# Fitting a nanobody to a DjlA N-terminal domain

A phenylalanine at the end of a helix, next to a methionine, gives this site an oily center, with acidic side chains nearby. The target is the co-chaperone DjlA N-terminal domain-containing protein from Rhodobacterales, and the binder is a 125-residue nanobody. Every structure and outcome here comes from computation, not measurement.

Target sequence: MIDALRSLFRPDAAPRSEVSADVAVAALLVDAARADDQYKPEERRAVVALLEHMFGLEHPEAELLCEKGEAAQAAAADIVRFTRVVKFAMEEDERIRLMEALWEIVLIDRDRDPEEDALLRRLAPLLAVSDHDSALGRQRVLARLAAG

Starting nanobody: QVQLVESGGGSVQAGGSLRLSCAASGKIDLRRLVGWFRQAPGKEREGVAALSSIASRIYYADSVKGRFTVSLDNAKNTVYLQMNSLKPEDTALYYCAAARSIFGKYPDPEAYLYWGQGTQVTVSA

Predicted complex (target, then binder):
Amino acid sequence: MIDALRSLFRPDAAPRSEVSADVAVAALLVDAARADDQYKPEERRAVVALLEHMFGLEHPEAELLCEKGEAAQAAAADIVRFTRVVKFAMEEDERIRLMEALWEIVLIDRDRDPEEDALLRRLAPLLAVSDHDSALGRQRVLARLAAG
Amino acid sequence: QVQLVESGGGSVQAGGSLRLSCAASGKIDLRRLVGWFRQAPGKEREGVAALSSIASRIYYADSVKGRFTVSLDNAKNTVYLQMNSLKPEDTALYYCAAARSIFGKYPDPEAYLYWGQGTQVTVSA
């Protein structure tokens, strides 16, 4: 009761049902990994590794955050719940970093499904990331994969 | 200039408590990432506690878990460190630090851009 009233009087407070920014990031990465109807172990390992790097987490902590992201993604009616959190909570350079991470997940198997590209094209404006910055992020991922 | 100003340091007997405060100038948003570090004479600076309310993440060093609590008063742009059950090994100069990114390793000083001048905590046996 008292916490709900305080939320009403704090204009910068997130809606009661919103996930935290760390869970929103994890859920979006999981959503990208699930875009081709399969959630491959390789893609899941990439999600965990990205969470380790982005948040400076030890492996068990990143594994737990990934599990929270999986649960949140599975429970959500659509991704707008997560993209709203990211737009509200993150600066432009952080959103571009996330967009690049999303491309890394999609490009991991090298055999791109057109529906994965369509997902990421829809996601970029929802994250307030320009088509140009999204395309540059994709190119950085492809360059990294080619080098090695 | 951007400033972080610590206060609340002092001398206390072992088992006692202190509450440190760190007030930020209006250009620093402590909701993103704020942390407390300490440096004892002859030792490396170490991360003690950190908080991102935006990312809903909290860090505590193993040596202080259960004894120290970090919290943020967003309205006052002030972070606190409540230090209970103090031990002589907690004696150090305590620094407040802040970053603009919610990403990075929270106990790593390299993650932080802004630093205060420090406040001394001395715990007598």
């Amino acid at each position: 009761m008292i916490d709900a009233l305080r939320s009403l009087f704090r204009p910068d407070a997130a809606p009661r049902s919103e996930v935290s920014a760390d869970v929103a990031v994890a859920a979006l990465l999981v959503d990208a990994a699930r875009a081709d109807d399969q959630y491959k172990p390789e893609e899941r390992r990439a999600v965990v590794a990205l969470l380790e790097h982005m948040f400076g987490l030890e492996h068990p902590e990143a594994e737990l955050l990934c599990e929270k992201g999986e649960a949140a993604q599975a429970a959500a009616a659509d991704i707008v719940r997560f993209t709203r959190v990211v737009k509200f909570a993150m600066e432009e350079d952080e959103r571009i970093r996330l967009m690049e991470a999303l491309w890394e997940i999609v490009l991991i198997d090298r055999d791109r499904d057109p529906e994965e590209d369509a997902l990421l094209r829809r996601l970029a404006p929802l994250l307030a990331v320009s088509d140009h910055d999204s395309a540059l992020g994709r190119q950085r991922v492809l360059a990294r994969l080619a080098a090695g | 200039q951007v400033q972080l100003v610590e206060s609340g340091g002092g001398s206390v007997q072992a088992g006692g408590s202190l509450r440190l405060s760190c007030a930020a100038s209006g250009k620093i948003d402590l909701r993103r990432l704020v942390g407390w570090f300490r440096q004892a004479p002859g030792k490396e600076r170490e991360g003690v506690a950190a908080l991102s309310s935006i990312a809903s993440r909290i860090y505590y060093a193993d040596s202080v878990k259960g004894r120290f609590t970090v919290s943020l008063d967003n309205a006052k742009n002030t972070v606190y460190l409540q230090m209970n059950s103090l031990k002589p090994e907690d004696t150090a100069l305590y620094y407040c630090a802040a970053a603009r990114s919610i990403f990075g390793k929270y106990p790593d000083p390299e993650a932080y851009l802004y630093w205060g001048q420090g406040t001394q905590v001395t715990v007598s046996a």

Numbering runs sequentially along each chain, without an antibody scheme. At the start, the binder's CDR3 lays Phe103 against target Met54, Phe55, Met90 and Glu94, while its CDR1 residue Arg32 forms salt bridges with target Glu91 and Glu94. Each mutant is built from and compared with the best design so far, the incumbent.

## 1. What do I102F and F103L do in CDR3?

The pair is predicted to be harmful, and no reliable pose emerges. In the incumbent, binder Ile102 hydrogen-bonds through its backbone to target Glu94, and Phe103 covers the oily patch. Both positions stay hydrophobic, which suggests that shape matters too. The starting design stays.

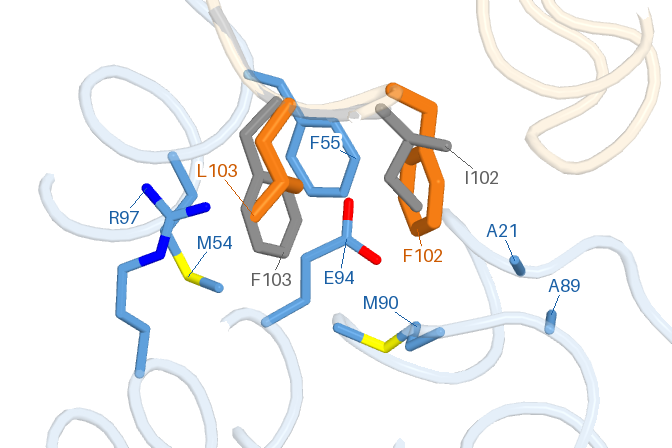
I102F and F103L near target Met54, Phe55, Met90 and Glu94, with old side chains gray, new ones orange and target residues blue. These views use one predicted model apiece and draw its polar contacts as dashes; the text counts only contacts that most of the models share.

## 2. How do R31A and S53A fare?

This mutant outperforms in silico and becomes the incumbent. Neither binder position, in CDR1 and CDR2 respectively, touches the target steadily before or after. Binder Ser101 even loses its hydrogen bond to target Glu94, so these contacts leave the gain unexplained.

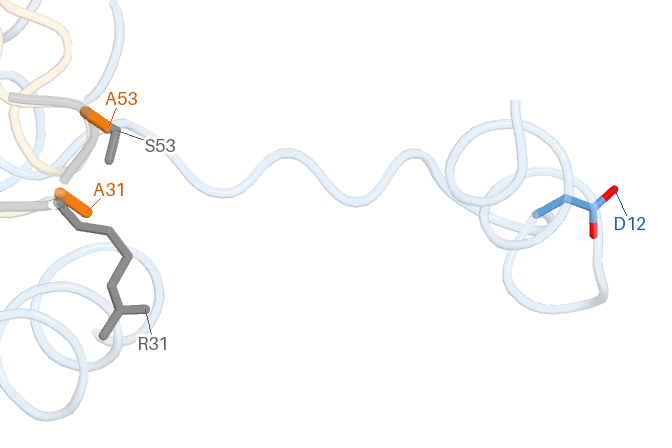
R31A and S53A, shown with target Asp12.

## 3. What follows from I54V and S101G?

A large predicted gain follows, and both replacements are kept. Binder Val54 retains the backbone hydrogen bond that Ile54 makes to target Ala21 in the incumbent, and adds packing on Ala89. Gly101, like the serine, only grazes the target.

Binder Arg32 gives up its salt bridge to target Glu94 but hydrogen-bonds to the Phe88 backbone and packs on Ala89, while binder Phe103 reaches target Val25. Smaller side chains may let the loops settle closer, though neither replacement can claim the credit alone.

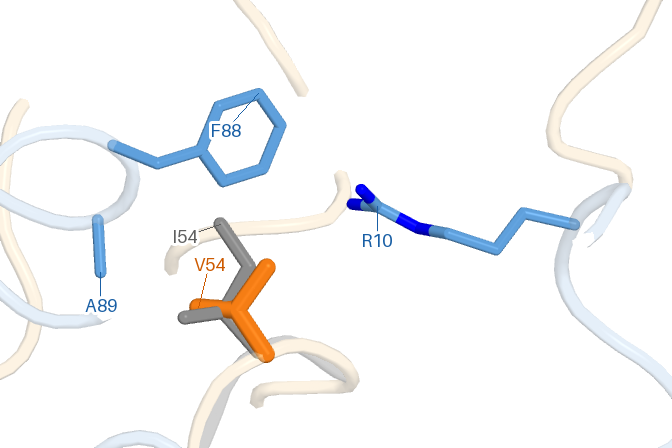
I54V near target Phe88 and Ala89, with the old binder laid onto the new pose.

## 4. What about V54G, I102L and F103W?

Together they are predicted to be very harmful, leaving no dependable pose. Glycine removes the binder side chain resting on target Ala89. The other replacements reshape Ile102 and Phe103, which share target Phe55 and Met90, so the damage could have several sources.

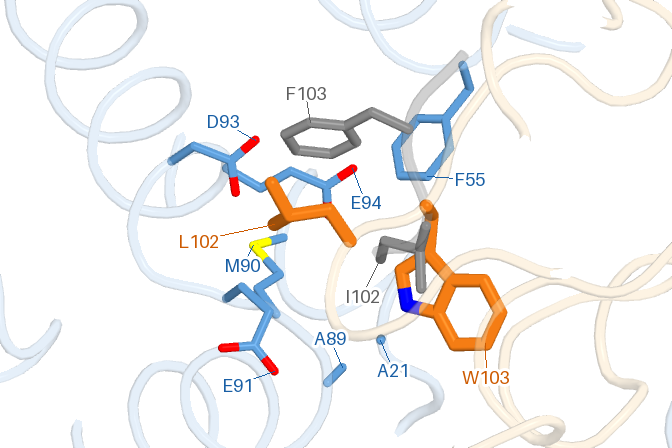
F103W and I102L near target Phe55, Met90 and Glu94, with the mutant laid onto the earlier pose.

## 5. How does the binder take A31R, V54G and G101S?

It underperforms badly in silico and cannot be placed with confidence. Arg31 and Ser101 both occur in the starting binder, which does have a pose. Suspicion therefore falls on Gly54, which has no side chain to set against target Ala89 and may loosen CDR2.

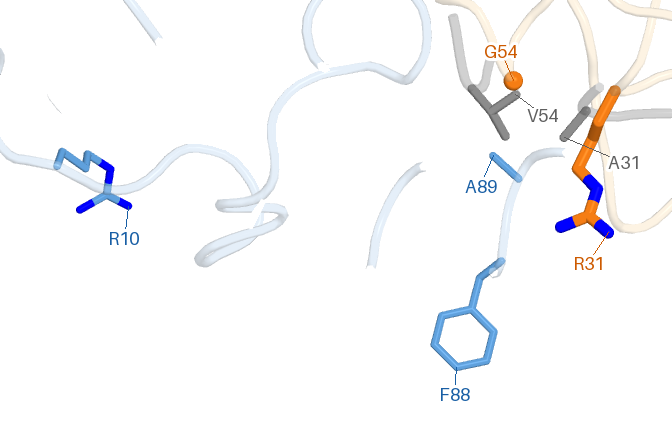
V54G and A31R near target Arg10, Phe88 and Ala89.

## 6. What comes of V54L and G101A?

The result is a large predicted loss. Binder Leu54 keeps valine's contacts with target Ala21 and Ala89. Ala101 packs on target Glu94, which glycine only brushes, and binder Arg32 comes off Ala89. The added methyl group may prop the loops away from their preferred seat.

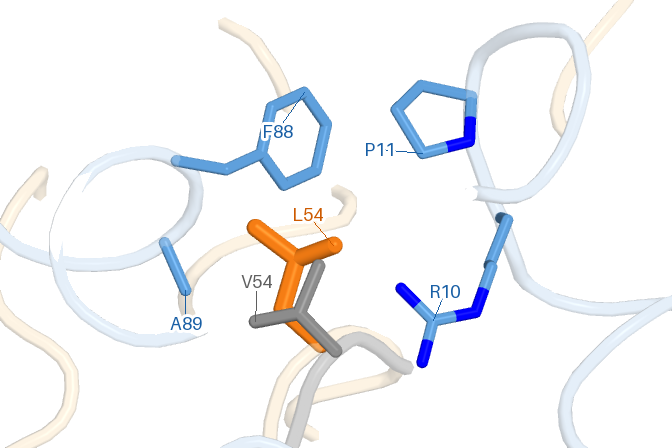
V54L near target Phe88 and Ala89.

## 7. Where do R32W, S56N and G101Y lead?

They are predicted to be strongly harmful, with no credible pose. Binder Arg32 pairs with target Glu91 and hydrogen-bonds to the backbone of Phe88 and Ala89, a combination tryptophan cannot reproduce. Tyr101 also adds bulk, while the replaced Ser56 only skims target Ser20 and Asp22. Their effects cannot be separated.

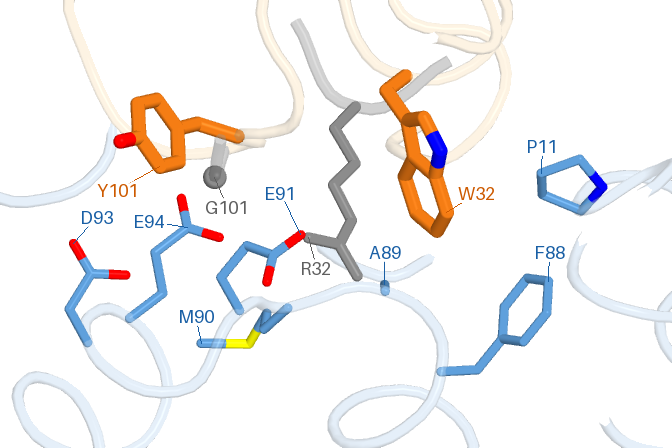
R32W and G101Y near target Phe88, Ala89, Glu91 and Glu94.

## 8. What is the effect of I28T and G101A?

This mutant falls far behind in silico. Binder position 28 has no steady target contact either way, but Ala101 again presses on target Glu94. The pose shifts: binder Arg32 loses its bond to the target's Phe88 backbone and Lys105 leaves target Gly56, while binder Arg57 gains a bond to the target's Phe55 backbone. Two losses sharing Ala101 suggest that even a methyl group crowds this spot.

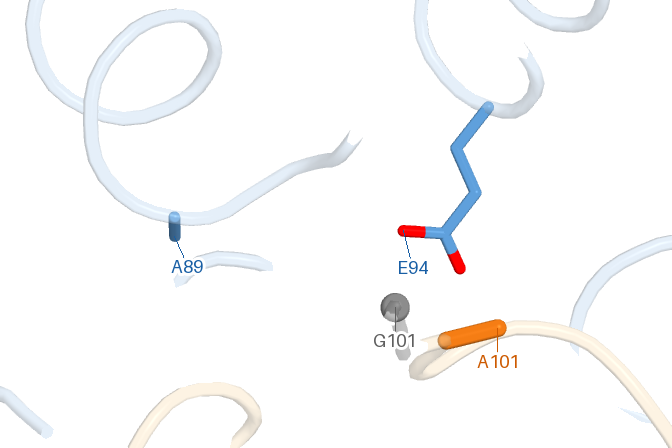
G101A beside target Ala89 and Glu94.

## 9. How do V54H and I102D compare?

They bring a large predicted loss and no trustworthy pose. Binder Ile102 lies against target Ala21, Phe55 and Met90, so aspartate would put a charge on an oily surface close to acidic Glu94. That is a plausible cause, although histidine at binder position 54 may also fit poorly against target Ala89.

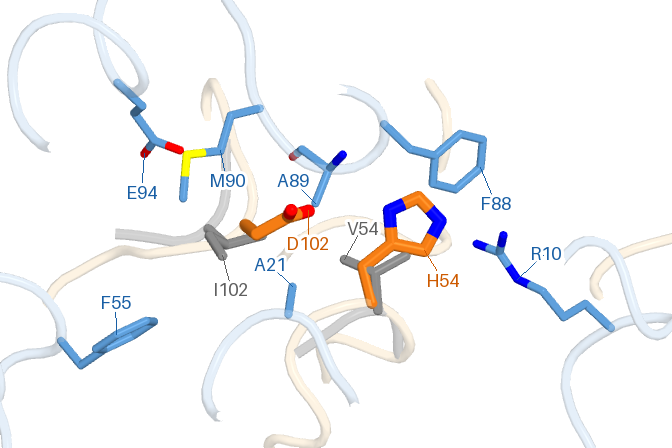
I102D and V54H near target Ala21, Phe55, Ala89 and Met90, with the mutant laid onto the earlier pose.

## 10. What happens with A31R, V54L and P107L?

The combination is predicted to be helpful and becomes the incumbent. Binder Arg31 and Leu54 both pack on target Phe88, and Leu54 keeps the contacts with Ala21 and Ala89. Position 107 in CDR3 still has no steady target contact. Elsewhere, binder Arg57 forms a salt bridge with target Glu61, which Tyr59 also hydrogen-bonds to and packs against.

The broader interface may explain the gain, though no replacement is isolated. Leucine's success here points further to Ala101 as the trouble in mutant 6.

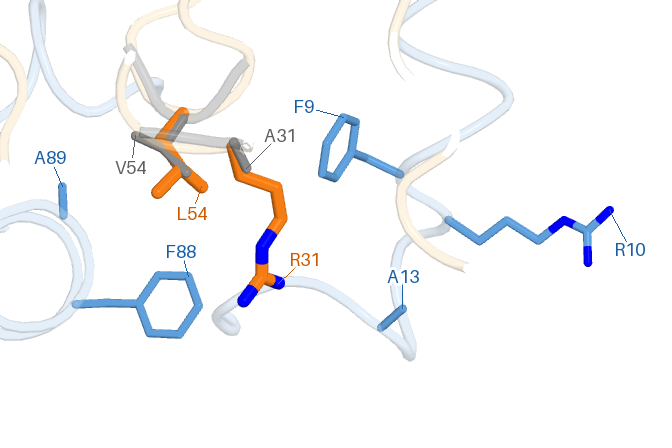
V54L and A31R near target Phe88 and Ala89.

## 11. What do F103M and G104E change?

They produce a large predicted loss. Binder Met103 keeps much of phenylalanine's footprint but misses target Val25 and Met90. Glu104 lacks glycine's backbone hydrogen bond to target Met54, and binder Ile102 slips off target Ala21 and Ala89. The loop may need both the ring's broad face and glycine's backbone freedom.

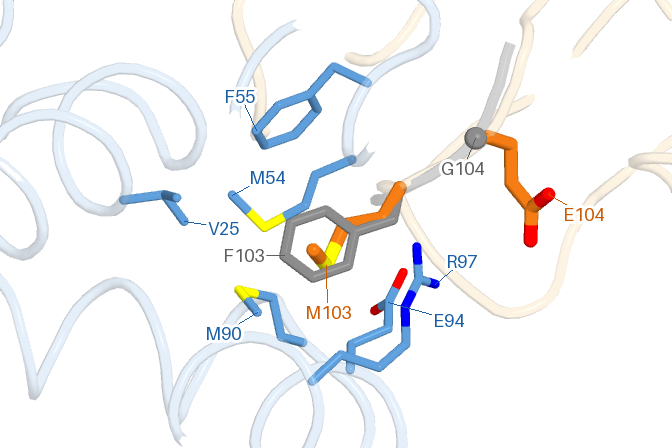
F103M and G104E near target Val25, Met54, Phe55 and Met90.

## 12. How does I58L with F103W perform?

It underperforms in silico, though less severely than the previous mutant. Binder position 58 makes no steady target contact. Trp103 reaches target Leu98 but gives up Val25 and Phe55, while binder Ile102 leaves target Ala21 and Ala55 leaves target Asp22. The larger ring seems to sit differently, at a cost to its neighbors.

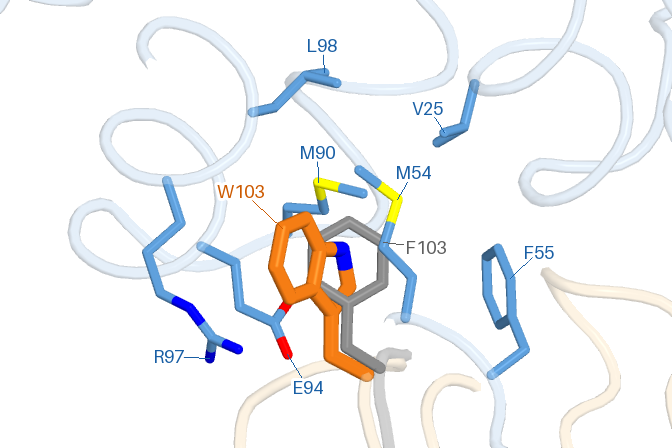
F103W among target Val25, Phe55, Met90 and Leu98.

## 13. What do L54P and R57L do in CDR2?

They are predicted to be very harmful. Binder Pro54, which has no backbone NH, loses the hydrogen bond to target Ala21 as well as the packing on Phe88. Leucine at binder position 57 cannot form arginine's salt bridges with target Asp22 and Glu61. The pose moves, and binder Arg31, Arg32 and Ala55 lose packing too.

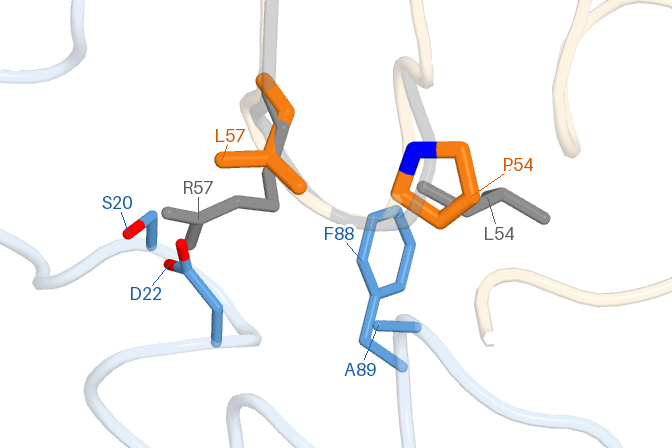
L54P and R57L near target Asp22, Phe88 and Ala89, with the old binder laid onto the new pose.

## 14. What results from L51F, R57K and K105E?

This mutant underperforms by a wide margin in silico. Binder Lys57 keeps the salt bridge to target Asp22 and touches Phe55, but loses target Glu61 and Leu57. Arginine's broader charged group may be needed to span both acids. Binder position 51 has no steady target contact and 105 only a glancing one, yet either could contribute. Binder Arg32 also loses its bond to the target's Ala89 backbone.

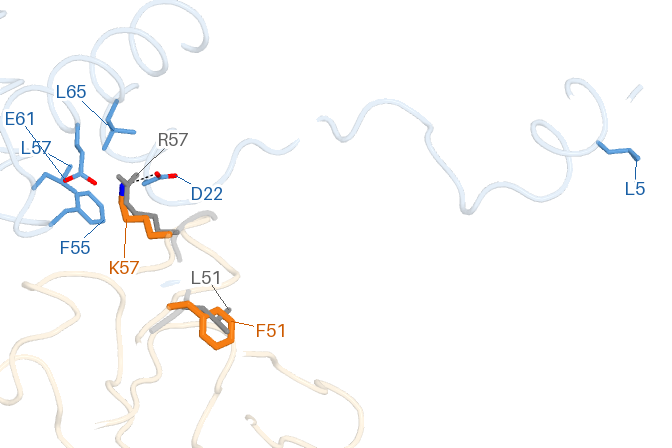
R57K and L51F, with target Asp22, Phe55, Leu57 and Glu61.

## 15. How do A55L, A99E and G101S turn out?

The outcome is a large predicted loss. Binder Leu55 adds target Ala21 and Phe55 to alanine's contact with Asp22, Glu99 makes no steady contact, and Ser101 grazes target Glu94. The pose shifts, and although binder Arg32 regains its salt bridge to Glu94, it and Arg31 lose their hold on target Phe88. Extra packing in CDR2 may come at CDR1's expense.

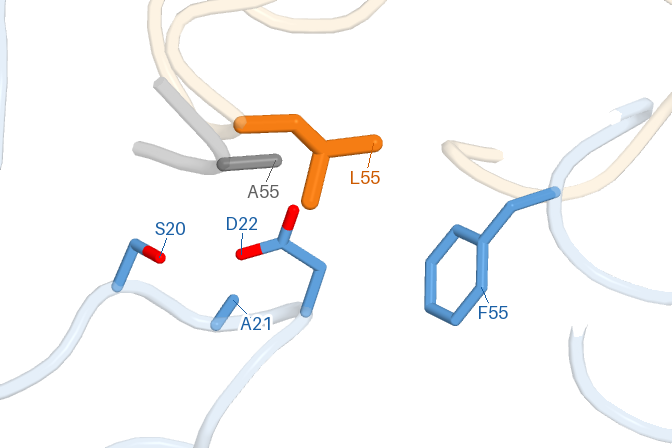
A55L near target Ala21, Asp22 and Phe55.

## 16. What about R57L with I102G?

The pair is predicted to be severely harmful, and no convincing pose remains. It strips away both the charge facing target Asp22 and Glu61 and the side chain covering target Ala21, Phe55, Ala89 and Met90. Mutant 13 still has a pose with R57L, hinting that losing binder Ile102 matters greatly.

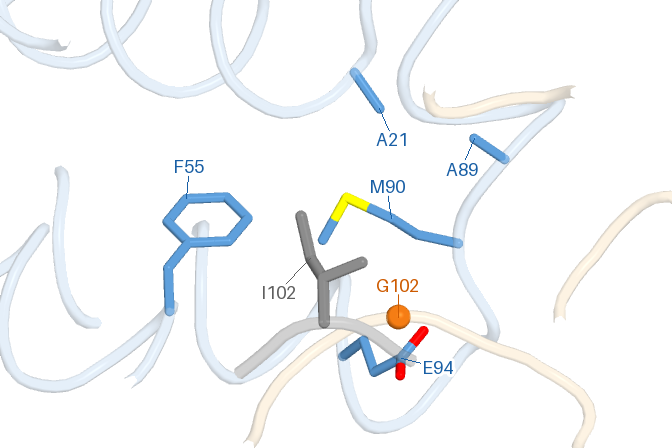
I102G near target Ala21, Phe55, Ala89 and Met90.

## 17. What follows from R31E and G104F?

A large predicted loss follows, without a reliable pose. Glu31 replaces the binder arginine lying on target Phe88 and brings negative charge toward an acidic site. Phe104 adds bulk where the binder's backbone bonds to target Met54. Either could be responsible.

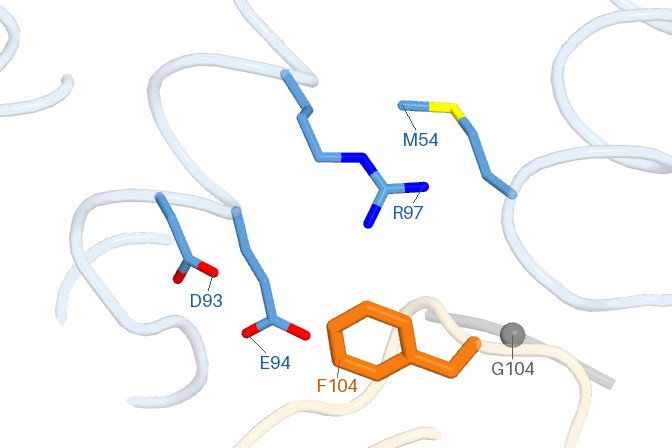
G104F near target Met54, Glu94 and Arg97.

## What does this target want from a binder?

Mutant 10 is the best design overall and far outperforms the start in silico. It carries S53A, I54L, S101G and P107L, with Arg31 restored.

Final nanobody: QVQLVESGGGSVQAGGSLRLSCAASGKIDLRRLVGWFRQAPGKEREGVAALSALASRIYYADSVKGRFTVSLDNAKNTVYLQMNSLKPEDTALYYCAAARGIFGKYLDPEAYLYWGQGTQVTVSA

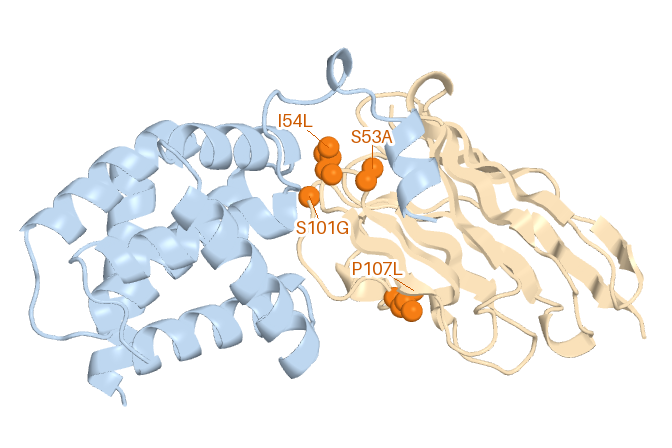
The final complex, with the target pale blue, the binder pale orange and side chains that differ from the start as orange spheres.

The predictions favor a hydrophobic center, with binder Ile102 and Phe103 covering target Phe55 and Met90 and their backbones bonding to Glu94. They favor glycine on either side: at 101, where even alanine appears to crowd, and at 104, whose backbone meets target Met54.

Around that center, they favor binder Arg32 for target Glu91 and the Phe88 and Ala89 backbone, and binder Arg57 for target Asp22 and Glu61, supported by Tyr59. Binder position 54 suits an aliphatic side chain, valine or leucine, on target Ala89, with its backbone free to bond to Ala21. Binder Leu54 and Arg31 together cover target Phe88.

The predictions disfavor reshaping or charging the hydrophobic pair, enlarging either glycine, replacing Arg32 or Arg57, and putting glycine or proline at binder position 54. Because every mutant combines replacements, these preferences for single positions remain inferences.